# A nanobody against a plasmid stabilization protein

An arginine stood out on the strands of this plasmid stabilization protein, with a patch of phenylalanines on one side and a loop carrying lysine, glutamate and tyrosine on the other. The binder was a nanobody modelled across this surface. Every structure and binding effect described here was a computed estimate, and none was measured.

Target sequence: MLKYFLHPAAEKELSRIPLKEQGRIIEKLQELCRFSHPLQHQKVIKLGGKEYEEFRLRVGDYRIKFIFRKPSFIFITHVQHRQVGY

Starting nanobody: QVKLEESGGGLVQAGGSLRLSCAASGSTVNSLLMGWFRQAPGKEREFVADIFPGSGRTYYADSVKGRFTIYRDNYKNTVYLQMNSLKPEDTAVYYCNAIDVSRSREYWGQGTQVTVSS

Folding the sequences together gives this model.
Amino acid sequence: MLKYFLHPAAEKELSRIPLKEQGRIIEKLQELCRFSHPLQHQKVIKLGGKEYEEFRLRVGDYRIKFIFRKPSFIFITHVQHRQVGY
Amino acid sequence: QVKLEESGGGLVQAGGSLRLSCAASGSTVNSLLMGWFRQAPGKEREFVADIFPGSGRTYYADSVKGRFTIYRDNYKNTVYLQMNSLKPEDTAVYYCNAIDVSRSREYWGQGTQVTVSS
Repeated sequence: MLKYFLHPAAEKELSRIPLKEQGRIIEKLQELCRFSHPLQHQKVIKLGGKEYEEFRLRVGDYRIKFIFRKPSFIFITHVQHRQVGY
Repeated sequence: QVKLEESGGGLVQAGGSLRLSCAASGSTVNSLLMGWFRQAPGKEREFVADIFPGSGRTYYADSVKGRFTIYRDNYKNTVYLQMNSLKPEDTAVYYCNAIDVSRSREYWGQGTQVTVSS
């Protein structure tokens, strides 16, 4: 079972999102935590081009970036709306 | 550029204690995800403990929870790992790790040897 924890920056980003969307994001993070590895979730991909191992979970129009610490810890680094251009 | 230097390793009898230090330069430890990993001969490097930037919230591997404590001194720009009730299976090279989330950079120290004799 995975456990998640939010970086202070991600907490701030999440707090600025409408409450209904916050609830959906939390629900999906809890769903992710039922697995033993992040890549077992269909909406998780591994991000490339980083010096450390980083992953992304898609929740509707939001992207949740996180670091995986074996065997069970997920550290959420960003909660961001998808890029629309600017 | 962040640099990390570990110290405090050594030989200790089972049940004993050691405190590891990780002195950082090039950024403040309060702004980094700081942590400790360890690697025993012939094994993969494994997570030991993290301390989060800002709040200082901590996380531990199950194998060390209750025995090890990670903390930082922002004045000395140093992160510590207090290791109590040491066991022979704690024998490893311990590495300090830092992640600068804002710059997507990861840094490692050189490692310090901890040997726990029975």

Numbering runs sequentially along each chain and follows no antibody scheme. Mutations always refer to the binder, and each mutant was built on and compared with the running best, initially the starting nanobody.

## CDR2 and the central arginine

The arginine, target R69, began with a salt bridge to binder D50, a hydrogen bond to binder N97 and packing against framework F37. CDR2 covered the target's aromatic patch of F5, F73 and F75, while CDR3 reached the loop of target K50, E51 and Y52.

In silico, the L33F/D50Y/F52Y/R57L mutant's affinity was on par with the running best. In CDR1, F33 reached target H7 and T77. In CDR2, the tyrosine at 52 added hydrogen bonding to the backbone of target F5 and L6, but Y50 traded the salt bridge with target R69 for a hydrogen bond and packing, and L57 left target F5. Gains and losses may have cancelled, and the starting design stayed.

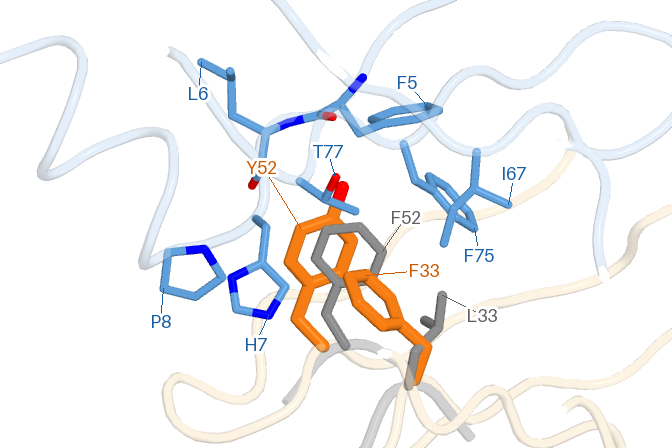
F52Y and L33F near target F5, L6, H7 and T77, with old side chains in gray, new ones in orange and target residues in blue. Throughout, dashed lines are the polar contacts of just the one model drawn; some don't hold up in repeat predictions, and the text doesn't count them.

In the N97D/R105Y mutant, predicted recognition of the target was poorer. These CDR3 mutations replaced the hydrogen-bond partner of target R69 and the salt-bridge partner of target E51. Aspartate might seem a natural match for arginine, but no reliable binding pose emerged, so the new contacts could not be judged.

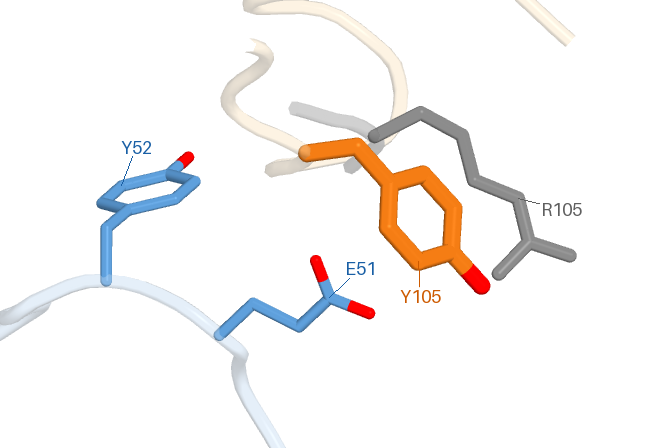
R105Y beside target E51 and Y52.

With D50P/F52S/S104G/R105K, the binder was expected to outbind the running best. P50 gave up the salt bridge to target R69 and settled against target F73, while S52 kept little of the old ring's contact. In CDR3, G104 left target K50 and formed a backbone-to-backbone hydrogen bond with target E51, which K105 both salt-bridged and lay against. Smaller side chains may have let the surfaces fit more closely, though no single mutation could be credited. This mutant became the running best.

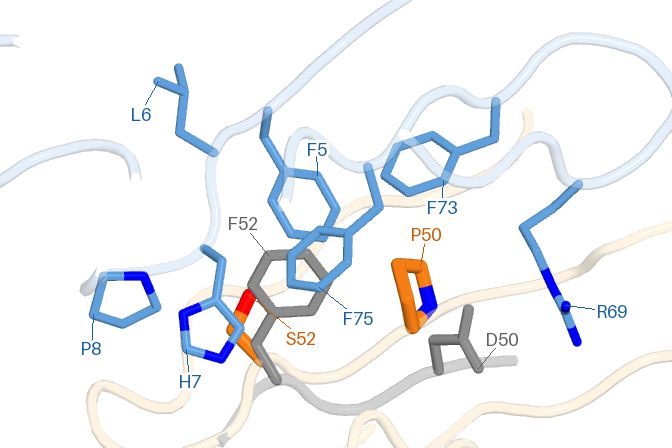
F52S and D50P among target F5, H7, R69, F73 and F75.

## Around the aromatic patch

Introducing P50V/S55W left predicted binding intact. Valine rested on target F73 as proline had, suggesting that either compact, nonpolar side chain suited this spot. Binder S55 in CDR2 had only grazed target P8, and tryptophan found no lasting contact. Neither mutation was kept.

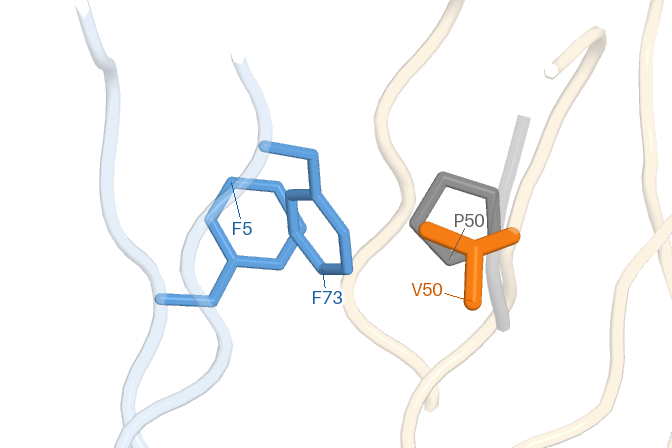
P50V next to target F5 and F73.

L33V/Y59D left the nanobody an equally good binder in the model. V33 still touched target F75. D59, in CDR2, retained the tyrosine's contacts with target K3, F5 and F73 and added a salt bridge to K3, while binder G104 lost its backbone bond to target E51. An aromatic ring thus seemed dispensable at 59, but the running best was unchanged.

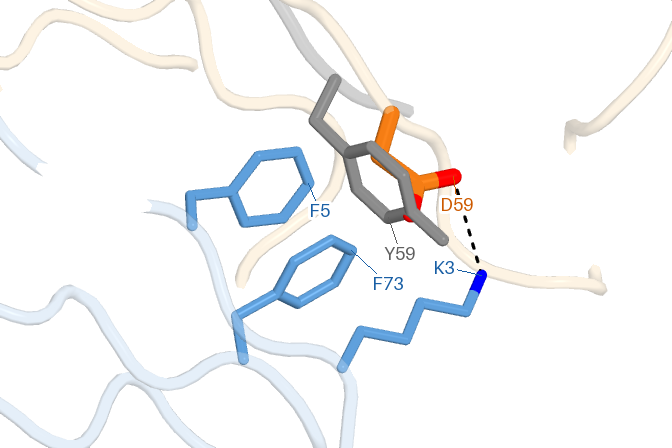
Y59D facing target K3, F5 and F73.

For S55I/D100P, the computed verdict was destabilizing for binding. The old residues had merely brushed target P8 and Y52, respectively, and neither replacement held a contact. Binder K105 also stopped packing against target E51. Proline restricts the backbone and may have reshaped CDR3, although its effect was not isolated.

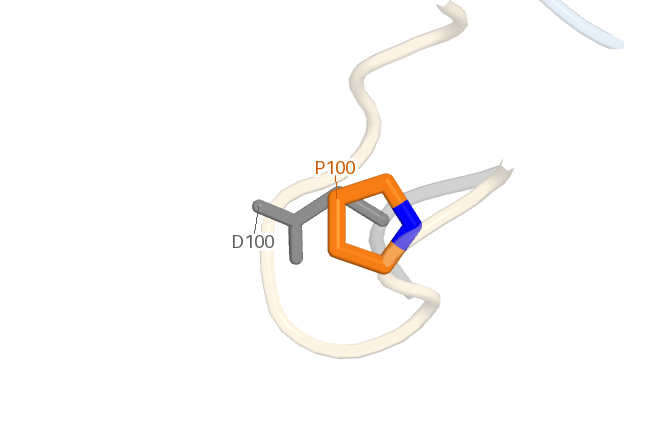
D100P, with no target residue close enough to be drawn.

## R69 and the E51 loop

The L33S/N97H mutant's modelled affinity declined sharply relative to the running best. Serine lost most of the leucine's contact with target F75, whereas histidine still hydrogen-bonded to target R69. Poorer nonpolar cover or an awkward fit of the ring could have contributed, but the contacts did not explain so large a drop.

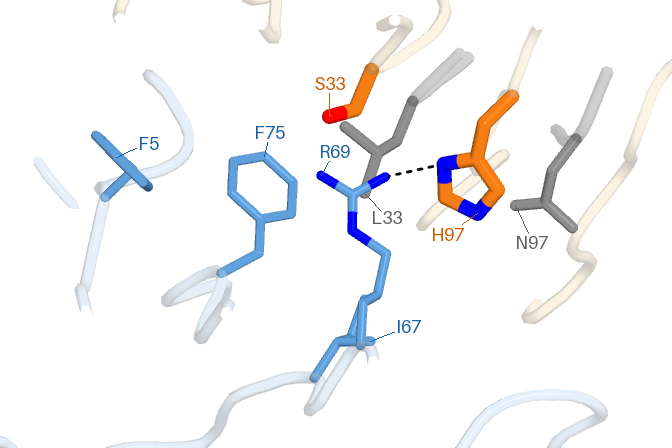
L33S and N97H near target F5, I67, R69 and F75.

In the L33M/P50F/G104L/K105R mutant, predicted recognition was far poorer. The model could not place the binder with any certainty. Bulkier residues had replaced both the proline on target F73 and the glycine against the backbone of target E51, so crowding was a plausible but unconfirmed cause.

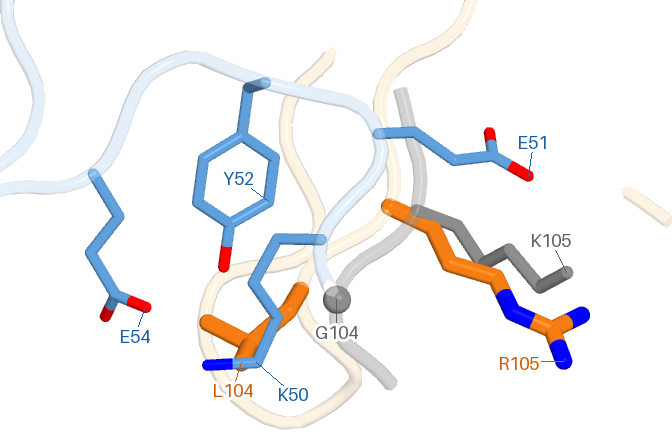
G104L and K105R, laid onto the earlier design's pose, near target K50, E51 and Y52.

With R57I/E106Q, the binder was expected to track the running best closely. Binder R57, which now salt-bridged target E11, gave way to an isoleucine lying on target F5. In CDR3, Q106 preserved the contacts with target E51 and Y52, added a hydrogen bond to the E51 backbone and exchanged a salt bridge with target R69 for a hydrogen bond. The new contacts apparently compensated for the lost charge pairs, and the mutant was set aside.

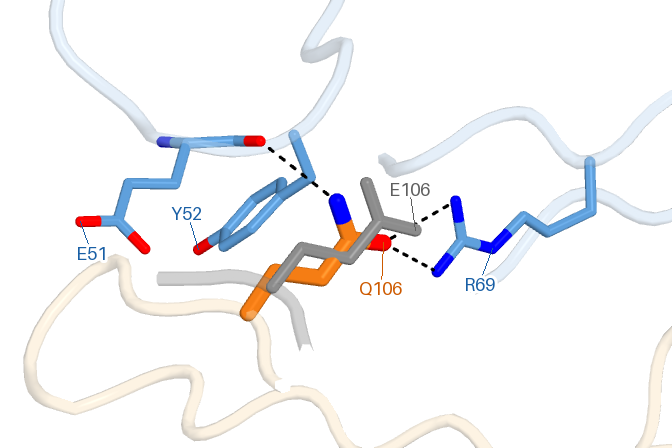
E106Q among target E51, Y52 and R69.

Introducing L33T/S55H/D100T/G104F greatly lowered predicted binding. No dependable pose remained to inspect. The mutations removed the leucine on target F75 and again put a large side chain where glycine had met target E51, but the two peripheral changes could also have played a part.

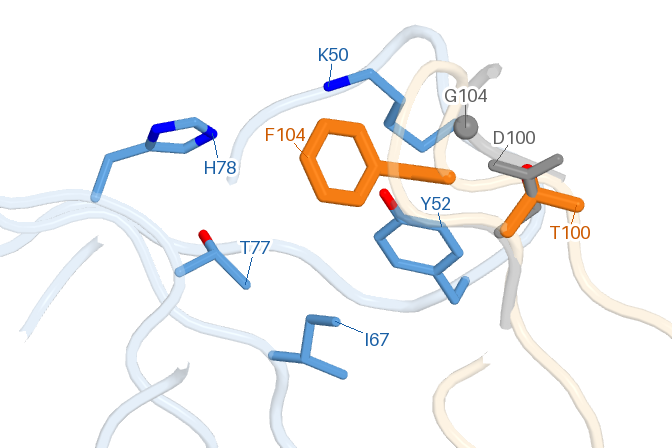
G104F and D100T, laid onto the earlier design's pose, near target K50, Y52, I67 and T77.

## Both flanks of the site

P50L/S55G/Y59W/K105L left the nanobody a weaker binder in the model. L50 lost target F73, and G55 made no lasting contact. W59 lay on target F5 and F75 but no longer on K3 or F73. L105 still touched target E51 but, being uncharged, could not form the salt bridge. Both flanks had given something up, and either loss might have mattered.

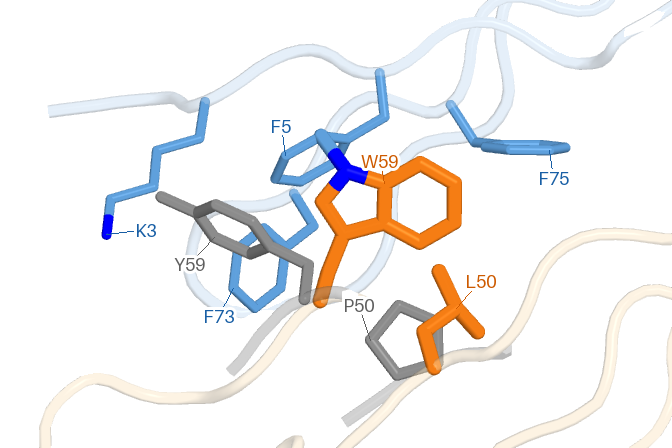
Y59W and P50L near target K3, F5, F73 and F75.

For S55M/R57K/Y59W/N97Y, the computed effect on binding was destabilizing. M55 found no partner, and K57 did not reproduce the salt bridge to target E11 despite keeping its charge. W59 again lost target F73, while Y97 leaned on target R69 without the asparagine's hydrogen bond. Similar charge or aromatic character did not guarantee the same contacts.

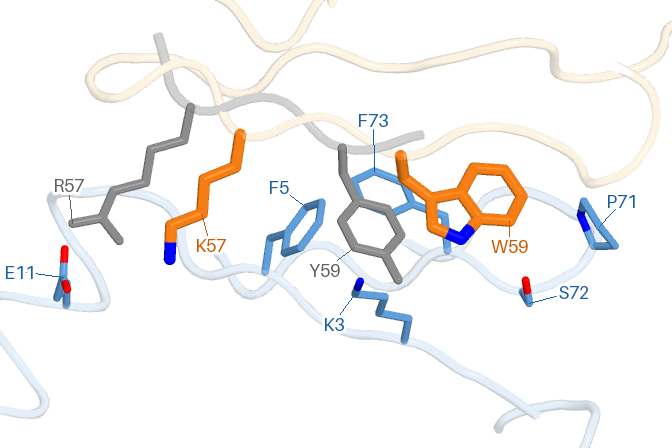
Y59W and R57K near target K3, F5, E11 and F73.

In silico, the S52V/N97Y/V101A/G104Q mutant's affinity fell far below the running best. Its pose was too uncertain to read. The mutations enlarged the serine near target F5, trimmed the CDR3 valine on target T77 and replaced partners of target R69 and E51. Leucine, phenylalanine and glutamine at binder position 104 had now all coincided with an unresolved pose, hinting at limited room, though each came with other mutations.

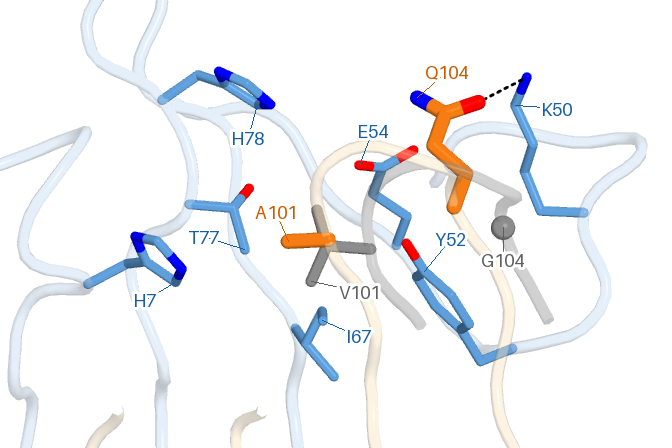
V101A and G104Q near target H7, K50, Y52 and T77.

In the P50D/G104S mutant, predicted recognition was poorer. These reversions to the starting residues restored the salt bridge to target R69 and contact with target K50. However, the backbone bond from position 104 to target E51 was lost, and both binder positions 50 and 59 left target F73. At least one of P50 and G104 therefore appeared to matter, and regaining a salt bridge was not enough to replace the pair.

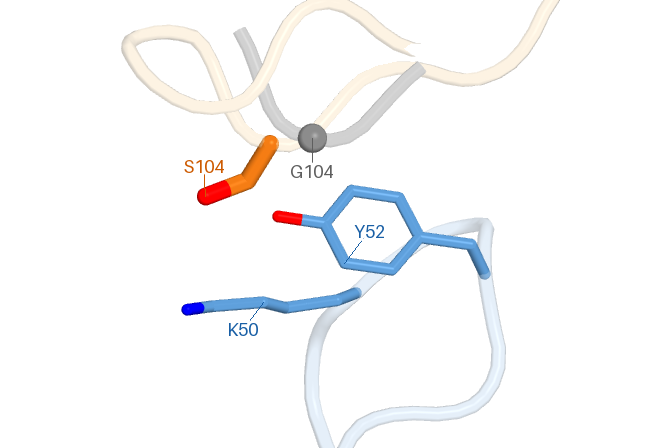
G104S beside target K50 and Y52.

With P50S/D100E, the binder was expected to underperform the running best. Serine scarcely reached target F73, while glutamate skimmed target Y52 just as aspartate had. The visible difference lay at position 50, consistent with a preference for compact, nonpolar contact there, although D100E could not be ruled out.

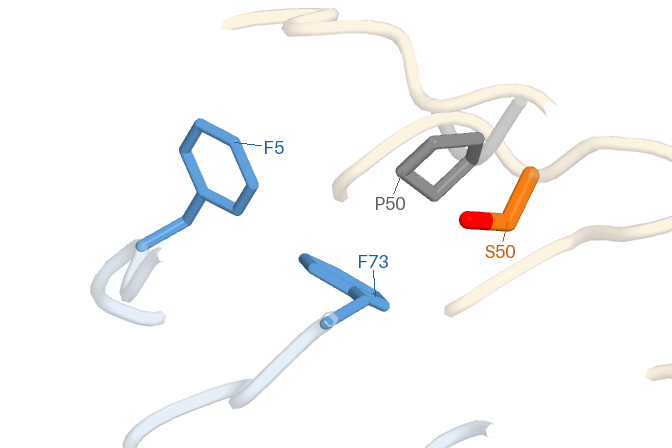
P50S next to target F5 and F73.

Introducing R57N/I99F lowered predicted binding. N57 lost the salt bridge to target E11. In CDR3, F99 kept the isoleucine's contacts with target Y52 and I67 but not R69, and binder G104 and K105 lost their hold on target E51. The larger ring may have shifted CDR3 away from that loop.

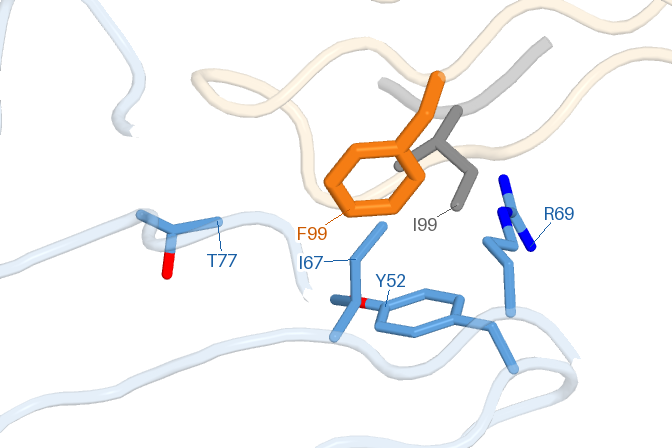
I99F among target Y52, I67, R69 and T77.

## The edge beside K3

Y59V/S102D left the nanobody a stronger binder in the model. Valine reached target K3, F5 and F73 with much less bulk than tyrosine, and binder L33 gained contact with target F5. Position 102 in CDR3 had no stable contact before or after. A snugger fit on the aromatic patch was plausible, but an indirect effect of the added negative charge was also possible. Both mutations entered the running best.

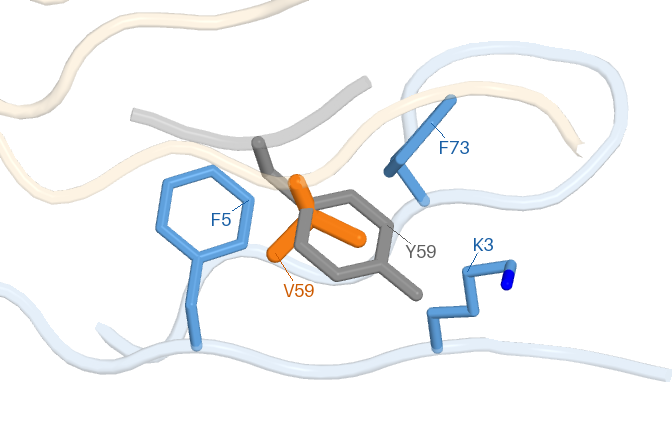
Y59V facing target K3, F5 and F73.

For S31D/V59F, the computed verdict was neutral for binding. Position 31 in CDR1 stayed clear of the target. F59 kept target F5 but lost K3 and F73, and the contacts did not explain why this carried no evident cost. The running best was retained.

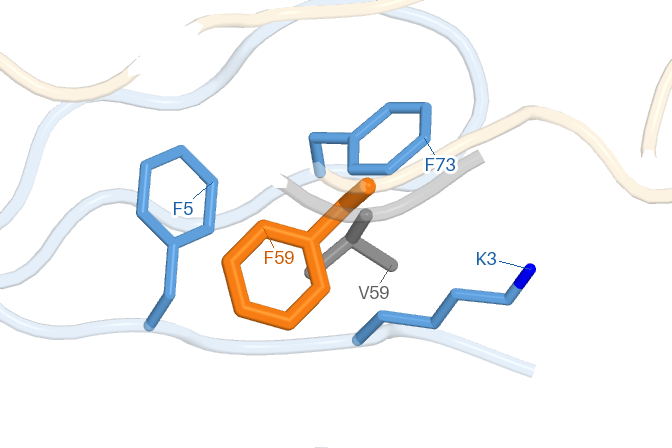
V59F near target K3, F5 and F73.

## The whole interface

The best design overall carried D50P/F52S/Y59V/S102D/S104G/R105K. It was predicted to bind far better than the starting nanobody, although its modelled interface was only moderately certain.

Final nanobody: QVKLEESGGGLVQAGGSLRLSCAASGSTVNSLLMGWFRQAPGKEREFVAPISPGSGRTVYADSVKGRFTIYRDNYKNTVYLQMNSLKPEDTAVYYCNAIDVDRGKEYWGQGTQVTVSS

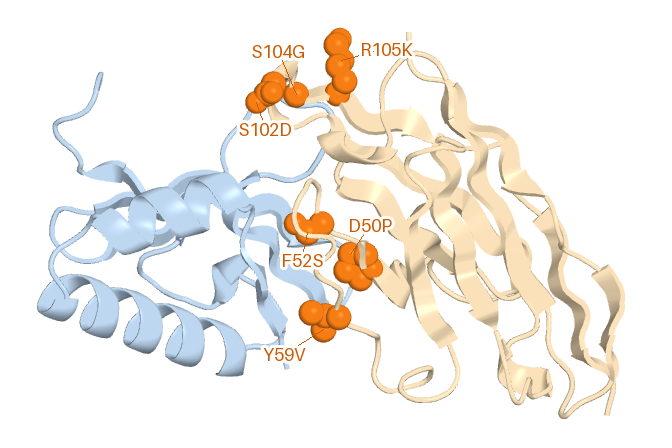
The final complex, with the target in pale blue, the binder in pale orange and side chains that differ from the start as orange spheres.

On the target's aromatic patch, the predictions favored compact, nonpolar side chains: proline or valine at binder position 50 against F73, and leucine or valine at 33 against F75. Valine at 59 and a small serine at 52 belonged to the best design, though position 59 also tolerated aspartate, tyrosine and phenylalanine. Framework F47 added cover on target F73, and binder R57 and D62 paired with target E11 and K3 at the rim.

Around target R69, the predictions favored keeping binder N97 as a hydrogen-bond partner and I99 as a branched, nonpolar neighbor, supported by framework F37 and F47. Binder E106 supplied a salt bridge, although glutamine was tolerated. At target E51, the favored arrangement was glycine at binder position 104, with its backbone against the loop, followed by a positively charged lysine at 105.

The predictions disfavored mutants with bulky residues at 104, any tested replacement of N97, phenylalanine at 99, tryptophan at 59 or small polar residues at 33. Once proline was in place at 50, the same held for polar or larger replacements there. Because mutations always came in groups, these were trends across combinations, and together they pointed to a close fit on the aromatic patch with polar contacts preserved at target R69 and E51.